# Designing a minibinder against a bacterial S24 peptidase

One arginine stands out on this target: it sits in an exposed strand among valines, a positive charge in greasy surroundings. The target is Peptidase S24 from bacteria, and the binder is a 64-residue minibinder. Every structure and every change in binding described here was computed by a prediction model; none was measured in the lab.

Target sequence: MANVDNTFKAPYFSGGVSAGFPSPAEDHIHTKLDLNELLITHPSATYYVRVVGDSMLEAGIVSGDLLIVDRSIEVKNNSIVVAYVDGEFTVKRFQKIFNKVYLKPENKQYKSIEIKKDMDFEVFGVVVHAIHHFI

Starting design: DSEEIEKISQELQEIMESIIRYAFKNFKLSKEEKRELREYLFNKMREFMKKVFGNPNFILHIKI

The arginine is target R50. In the starting model, binder E6, on the first helix, formed a salt bridge with it. The binder's C-terminal strand, residues 59 to 62, ran along target residues Y48 to V52, joined by backbone hydrogen bonds and hydrophobic side chains. The second helix brought R38 to target D120 and E122, E39 to target R71, and F42 to target Y47 and F124.

## Round 1: E6K, I59D, I64M

E6K, I59D and I64M were made in the starting design, the first parent sequence. Together they were predicted to be strongly deleterious, so the parent stayed unchanged. E6 had paired with target R50, I59 had lain against target Y48 and V49, and I64 had sat among target V51, G53, M56 and V91. The new interface was not modelled confidently enough to read its contacts. Placing a lysine near R50 would be expected to cause repulsion, but the three effects cannot be separated.

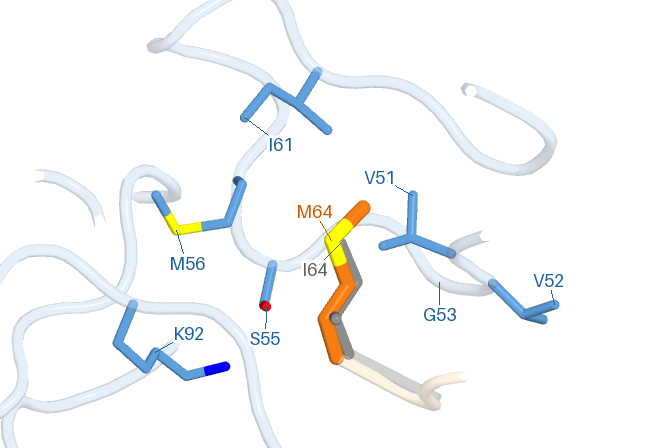
Close-up of I64M, with the old side chain gray, the new one orange and target residues including V51, G53, M56 and I61 blue. Each close-up shows one of several predicted models, with close polar atoms joined by dashes; the discussion ignores those that don't recur across predictions.

## Round 2: F58V, I64F

The mutations F58V and I64F weakened the modelled interaction, and the parent sequence was kept. V58 touched target Y47 and formed a backbone pair with Y48, where F58 had made only slight contact. F64 kept the backbone bond to target V52 and reached more residues, including S55 and I61. Elsewhere, binder F24 lost target D120, F42 lost Y47 and L60 lost F89. Those losses may have outweighed the local gains.

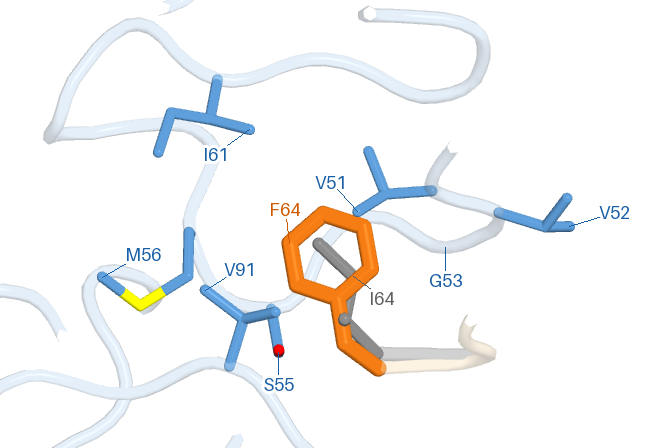
Close-up of I64F beside target V51, V52, G53, S55, M56, I61 and V91.

## Round 3: I20A, N26K, R46K

I20A, N26K and R46K were predicted to be neutral as a set, and the parent sequence was retained. I20 had only brushed target Y84, and A20 lost even that. Residue 26 had no steady contact before or after. K46 preserved both the hydrogen bond and the side-chain contact that R46 had made with target Y47, plausibly because both residues are long and positively charged.

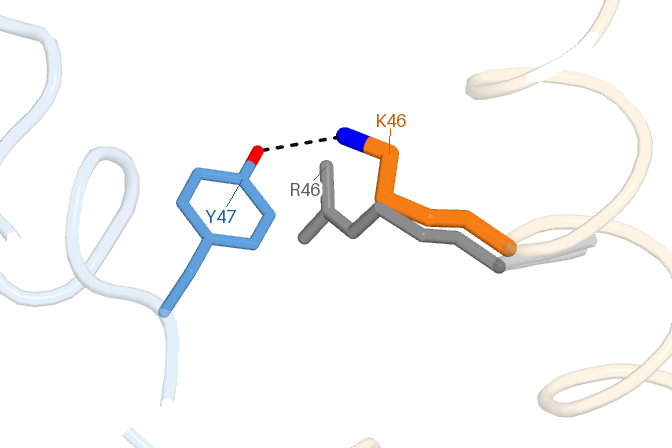
Close-up of R46K beside target Y47.

## Round 4: E6K, L60F, K63E

With E6K, L60F and K63E, computed binding went down sharply; none was carried forward. K6 lost the salt bridge to target R50 and found no steady partner. F60 kept its backbone pairing with target Y48 and R50, along with contacts to V49 and F89, but exchanged F124 for Y47. E63 made the same slight contacts as K63. The lost charge pairing at position 6 is a likely contributor, though no variant isolated it.

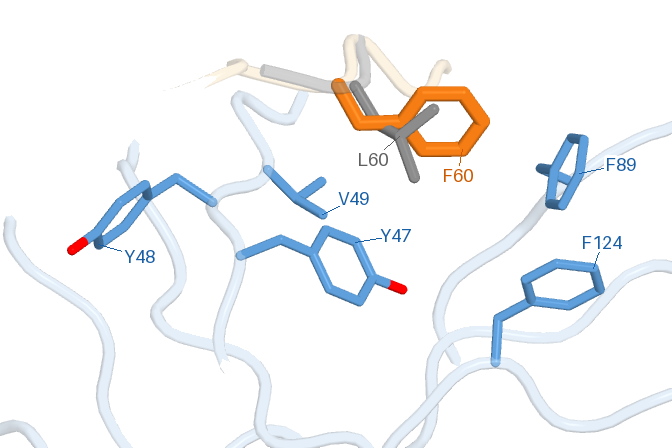
Close-up of L60F beside target Y47, Y48, V49, F89 and F124.

## Round 5: E39Q, R46M, N57V

E39Q, R46M and N57V were predicted to be beneficial together, and all three entered the parent sequence. Q39 replaced a salt bridge to target R71 with hydrogen bonds to both R71 and E122. M46 gave up its hydrogen bond to target Y47 but stayed against that residue and also reached R71. V57 touched target Y48 more lightly than N57 had. Elsewhere, binder M16 met target F89 and K34 formed a salt bridge with D120, while R38 lost its own bridge to D120. A neutral glutamine may suit a spot where R71 and E122, of opposite charge, are both within reach.

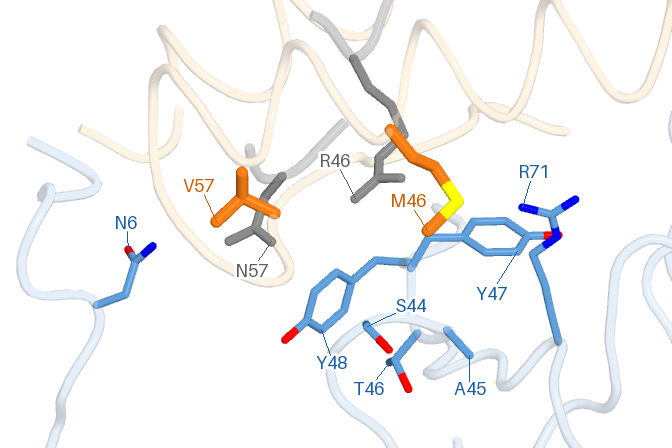
Close-up of R46M and N57V, with target residues including Y47, Y48 and R71.

## Round 6: E17F, R35K, H61W

E17F, R35K and H61W were predicted to weaken binding, leaving the parent sequence as it was. Two positions gained contact: F17 met target F89 more fully, and K35 did the same with E122. H61, however, had rested on target R50, and W61 made only slight contact with R50 and V52. Binder L60 also lost target F89. Tryptophan's bulk may have fitted poorly at position 61.

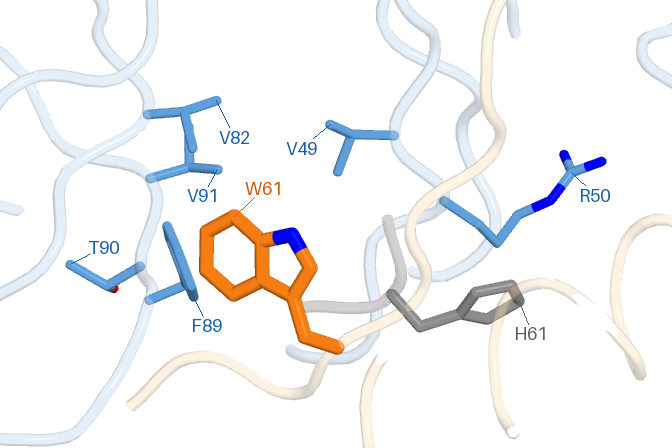
Close-up of H61W, with target residues including V49, R50, F89 and V91.

## Round 7: K63E, I64T

The pair K63E and I64T was predicted to be severely damaging, and the parent sequence stood. E63 gained contact with target V52. T64 kept the backbone bond to V52 and the contact with V91, and added hydrogen bonds to target S55, but it lost V51, G53 and M56. Binder Q39 also lost target E122. Threonine is more polar than isoleucine, so the new hydrogen bonds probably did not repay the lost hydrophobic contact.

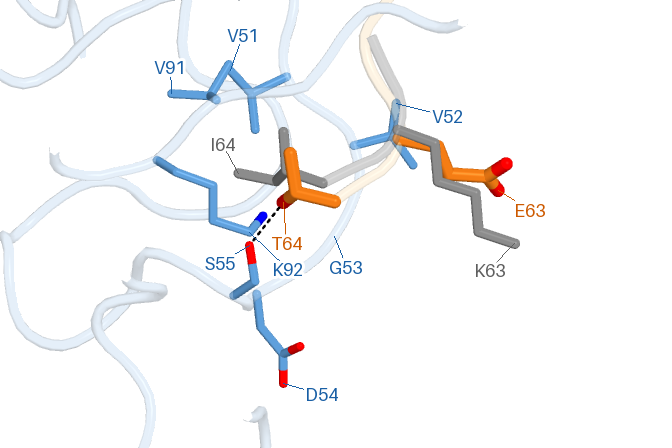
Close-up of I64T and K63E, with target residues including V51, V52, G53, S55 and V91.

## Round 8: V57F, I62G, I64V

After V57F, I62G and I64V, the modelled interaction became much weaker, and the parent sequence was kept. F57 made firmer contact with target Y48. G62 held its backbone bond to target V52 but lost the one to R50, together with side-chain contacts to V49, V82, F89, T90 and V91. V64 lost its backbone bond to V52 and touched S55 and Y110 instead. Glycine has no side chain to fill a hydrophobic site, which probably accounts for part of the drop.

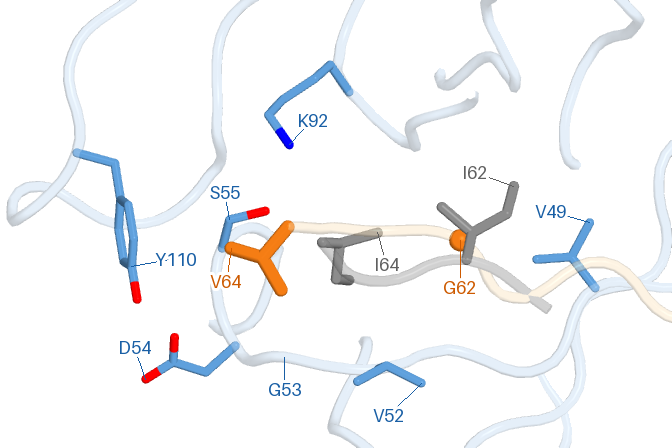
Close-up of I64V and I62G, with target residues including V49, V52, S55 and Y110.

## Round 9: F24Y, K34R, V52L

F24Y, K34R and V52L were predicted to strengthen binding, and all three joined the parent sequence. R34 kept the salt bridge K34 had made with target D120 and touched that residue more fully. Y24 made the same slight contacts with target Y84 and D120 as F24, and binder residue 52 had no steady contact either way. The fuller contact between arginine and the acidic D120 may have helped, but the contacts explain the gain only in part.

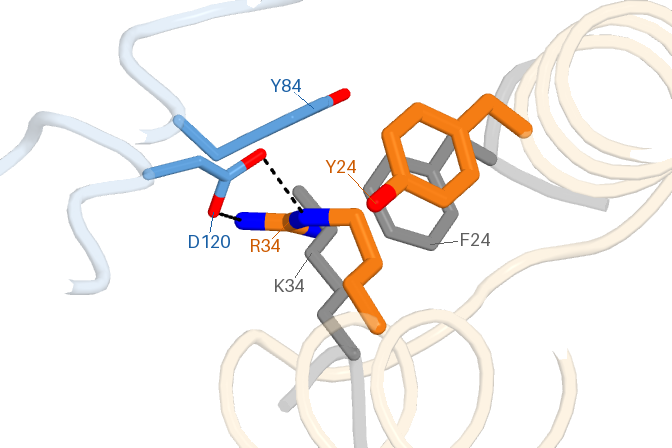
Close-up of K34R and F24Y beside target Y84 and D120.

## Round 10: I20V, K31R, L60N

I20V, K31R and L60N were predicted to be strongly deleterious in combination, so the parent did not change. V20 lost a slight touch on target Y84. K31 had hydrogen-bonded to the backbone of target K117 and M119; R31 bonded to the backbone of D118 instead and gained a salt bridge with D120. N60 lost target Y47, F89 and the backbone bond to Y48, keeping only the one to R50. A polar asparagine was probably a poor replacement for leucine beside those aromatic residues.

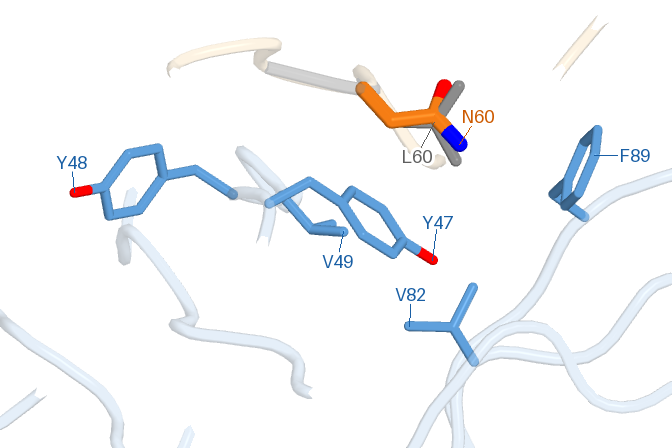
Close-up of L60N beside target Y47, Y48, V49, V82 and F89.

## Round 11: E17L, N55Y

Computed binding went up with E17L and N55Y, and both were carried forward. E17 had touched target F89 only lightly, whereas L17 made firm contact with it. Y55 gained a slight contact with target N6, where N55 had none. Leucine is hydrophobic and glutamate charged, so L17 is likely the better neighbor for a phenylalanine, although the two mutations were not tested apart.

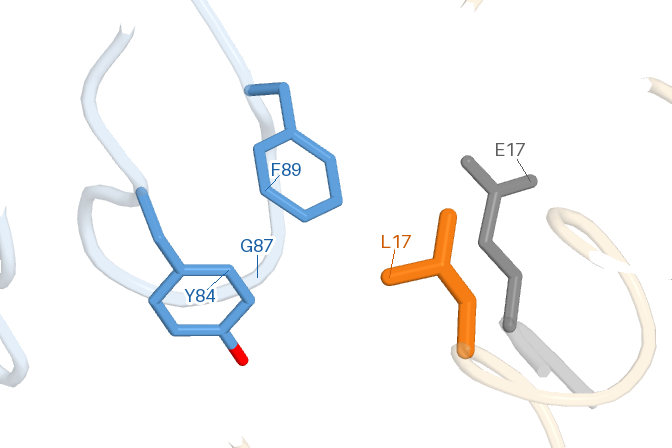
Close-up of E17L beside target Y84, G87 and F89.

## Round 12: I19T, R21K, K28N

I19T, R21K and K28N were predicted to be tolerated, with essentially no change, and the parent sequence remained. None of the three positions had a steady target contact before or after. The only listed difference lay elsewhere, where binder R34 lost its side-chain contact with target D120. The neutral result probably reflects how little these positions do at the interface.

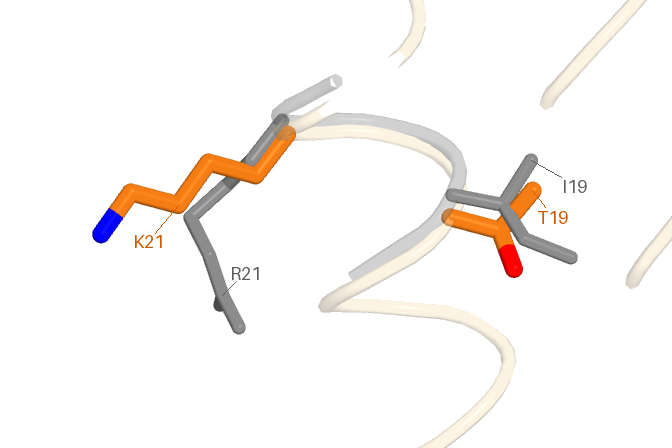
Close-up of I19T and R21K, with no target residue close enough to be drawn.

## Round 13: K31R, F58L, H61F

The combination of K31R, F58L and H61F was computed as neutral and was not carried forward. R31 kept the hydrogen bonds to the backbone of target K117 and M119. L58 lost contact with target Y47 but kept its backbone pairing with Y48. F61 stayed on target R50 and added V52. Binder R34 lost its contact with D120. These small gains and losses may simply have balanced.

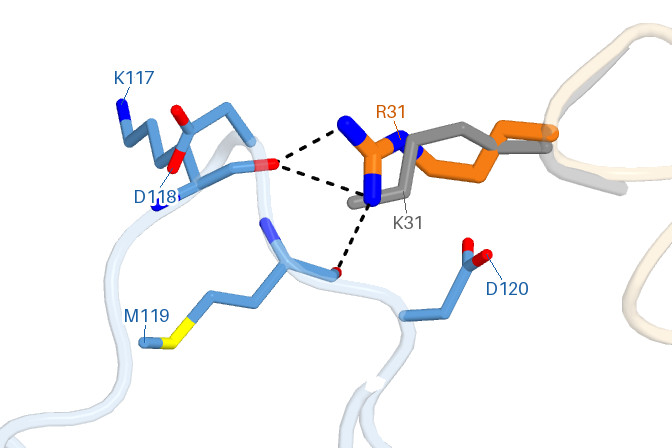
Close-up of K31R beside target K117, D118, M119 and D120.

## Round 14: M16S, L17I, N43E

M16S, L17I and N43E were predicted to be deleterious, and the parent sequence was kept. S16 and I17 both lost the contacts that M16 and L17 had made with target F89. E43 turned N43's hydrogen bond to target R71 into a salt bridge, while binder M46 lost its contact with R71. The lost hydrophobic contact at F89 probably cost more than the new charge pairing returned.

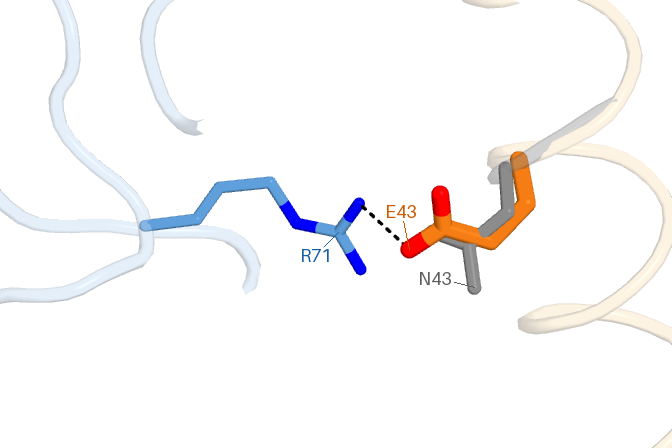
Close-up of N43E beside target R71.

## Round 15: F53N, P56F, L60M

F53N, P56F and L60M made the modelled interaction weaker, and none was adopted. N53 lost a slight touch on target N3. F56 made firmer contact with target P43 and S44 than P56 had. M60 kept all of L60's contacts: target Y47, F89 and the backbone bonds to Y48 and R50. The contacts do not explain the drop.

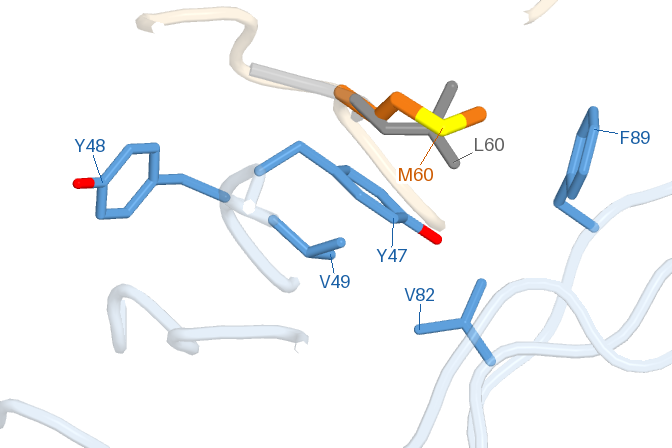
Close-up of L60M beside target Y47, Y48, V49, V82 and F89.

## Round 16: M45A, H61F

M45A and H61F were predicted to be neutral, and the parent sequence stayed in place. Residue 45 had no steady target contact before or after. F61 held the same contact with target R50 as H61, perhaps because both side chains are aromatic and of moderate size. Elsewhere, binder P56 gained target P43 and F58 lost Y47.

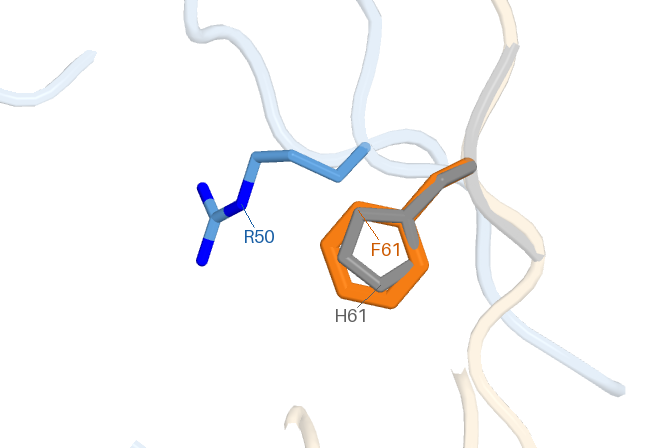
Close-up of H61F beside target R50.

## Round 17: R35K, F42L, I64A

R35K, F42L and I64A were predicted to be highly damaging together, and the parent sequence was unchanged. K35 kept its contact with target E122. L42 lost target F89 but held Y47, R71 and F124. A64 kept V91 and the backbone bond to V52, and gained backbone bonds to D54 and S55, yet lost V51, G53 and M56. Alanine is much smaller than isoleucine and probably left that site underfilled.

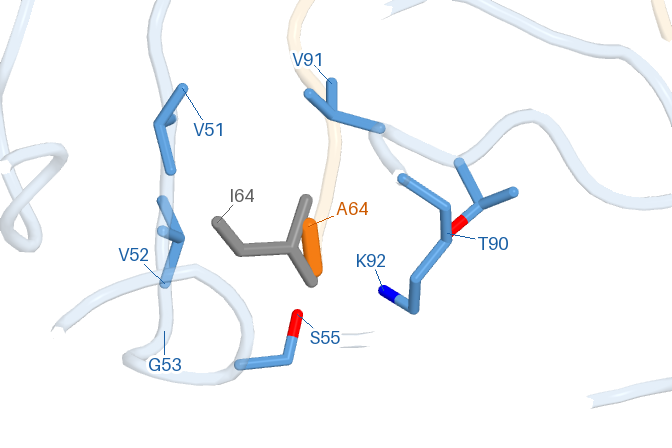
Close-up of I64A, with target residues including V51, V52, G53, S55 and V91.

## Round 18: M16F, R34Q, V57A

M16F, R34Q and V57A were predicted to be neutral overall, so the parent sequence was not replaced. F16 kept target F89 and added Y84. Q34 lost the salt bridge to target D120 and touched it only slightly, though binder Y24 gained a hydrogen bond to D120. A57 made the same light contact with target Y48 as V57. The gains around Y84 and D120 may have offset the lost charge pairing.

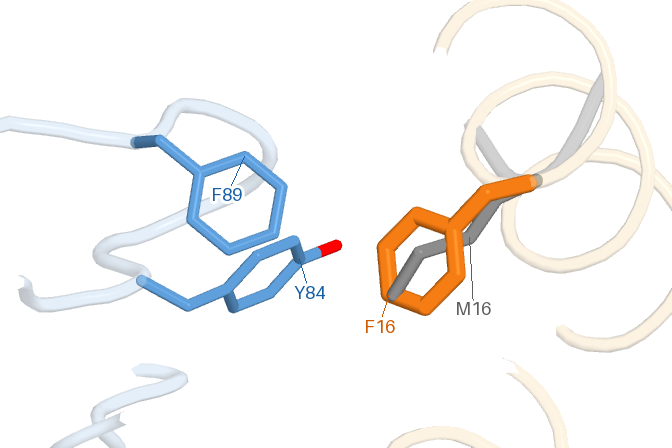
Close-up of M16F beside target Y84 and F89.

## The best design

The best design was the parent sequence set in round 11. It carried E17L, F24Y, K34R, E39Q, R46M, V52L, N55Y and N57V, and its predicted binding was far stronger than that of the starting design.

Final design: DSEEIEKISQELQEIMLSIIRYAYKNFKLSKEERRELRQYLFNKMMEFMKKLFGYPVFILHIKI

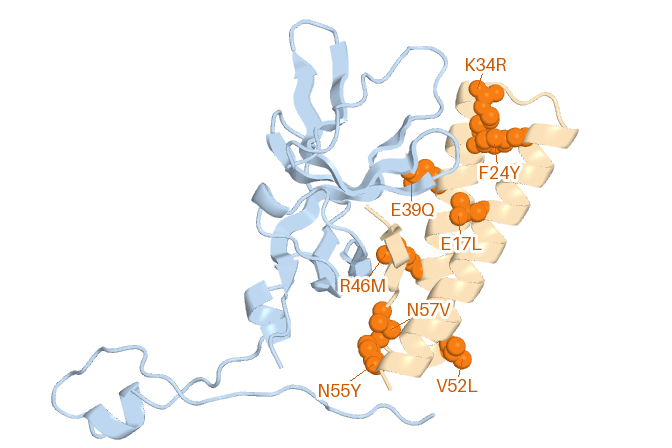
The whole final complex, with the target pale blue, the binder pale orange and the side chains that differ from the start shown as orange spheres.

## What this target wants from a binder

The predictions favor a hydrophobic strand at the binder's C-terminus, paired with target residues Y48 to V52. Position 64 favors isoleucine: methionine, phenylalanine, threonine, valine and alanine all appeared in weaker designs, always alongside other mutations. Position 60 favors leucine, with the same caveat for phenylalanine, asparagine and methionine. Position 62 should probably keep a sizeable hydrophobic side chain. Position 61 accepted histidine or phenylalanine, while tryptophan appeared in a weaker set.

On the first helix, an acid at position 6 suits target R50; both sets containing lysine there fared much worse. Positions 16 and 17 favor hydrophobic side chains that reach target F89, though the isoleucine tried at 17 did not reach it.

On the second helix, positive charge at 34 and 38 suits target D120 and E122, although glutamine at 34 was tolerated in one combination. Glutamine at 39 can serve both R71 and E122, and methionine at 46 came in with the same favorable set.

What to avoid is a positive charge facing R50, or a polar or undersized residue in the C-terminal strand. Extra contacts alone are a poor guide: several weaker designs gained them locally.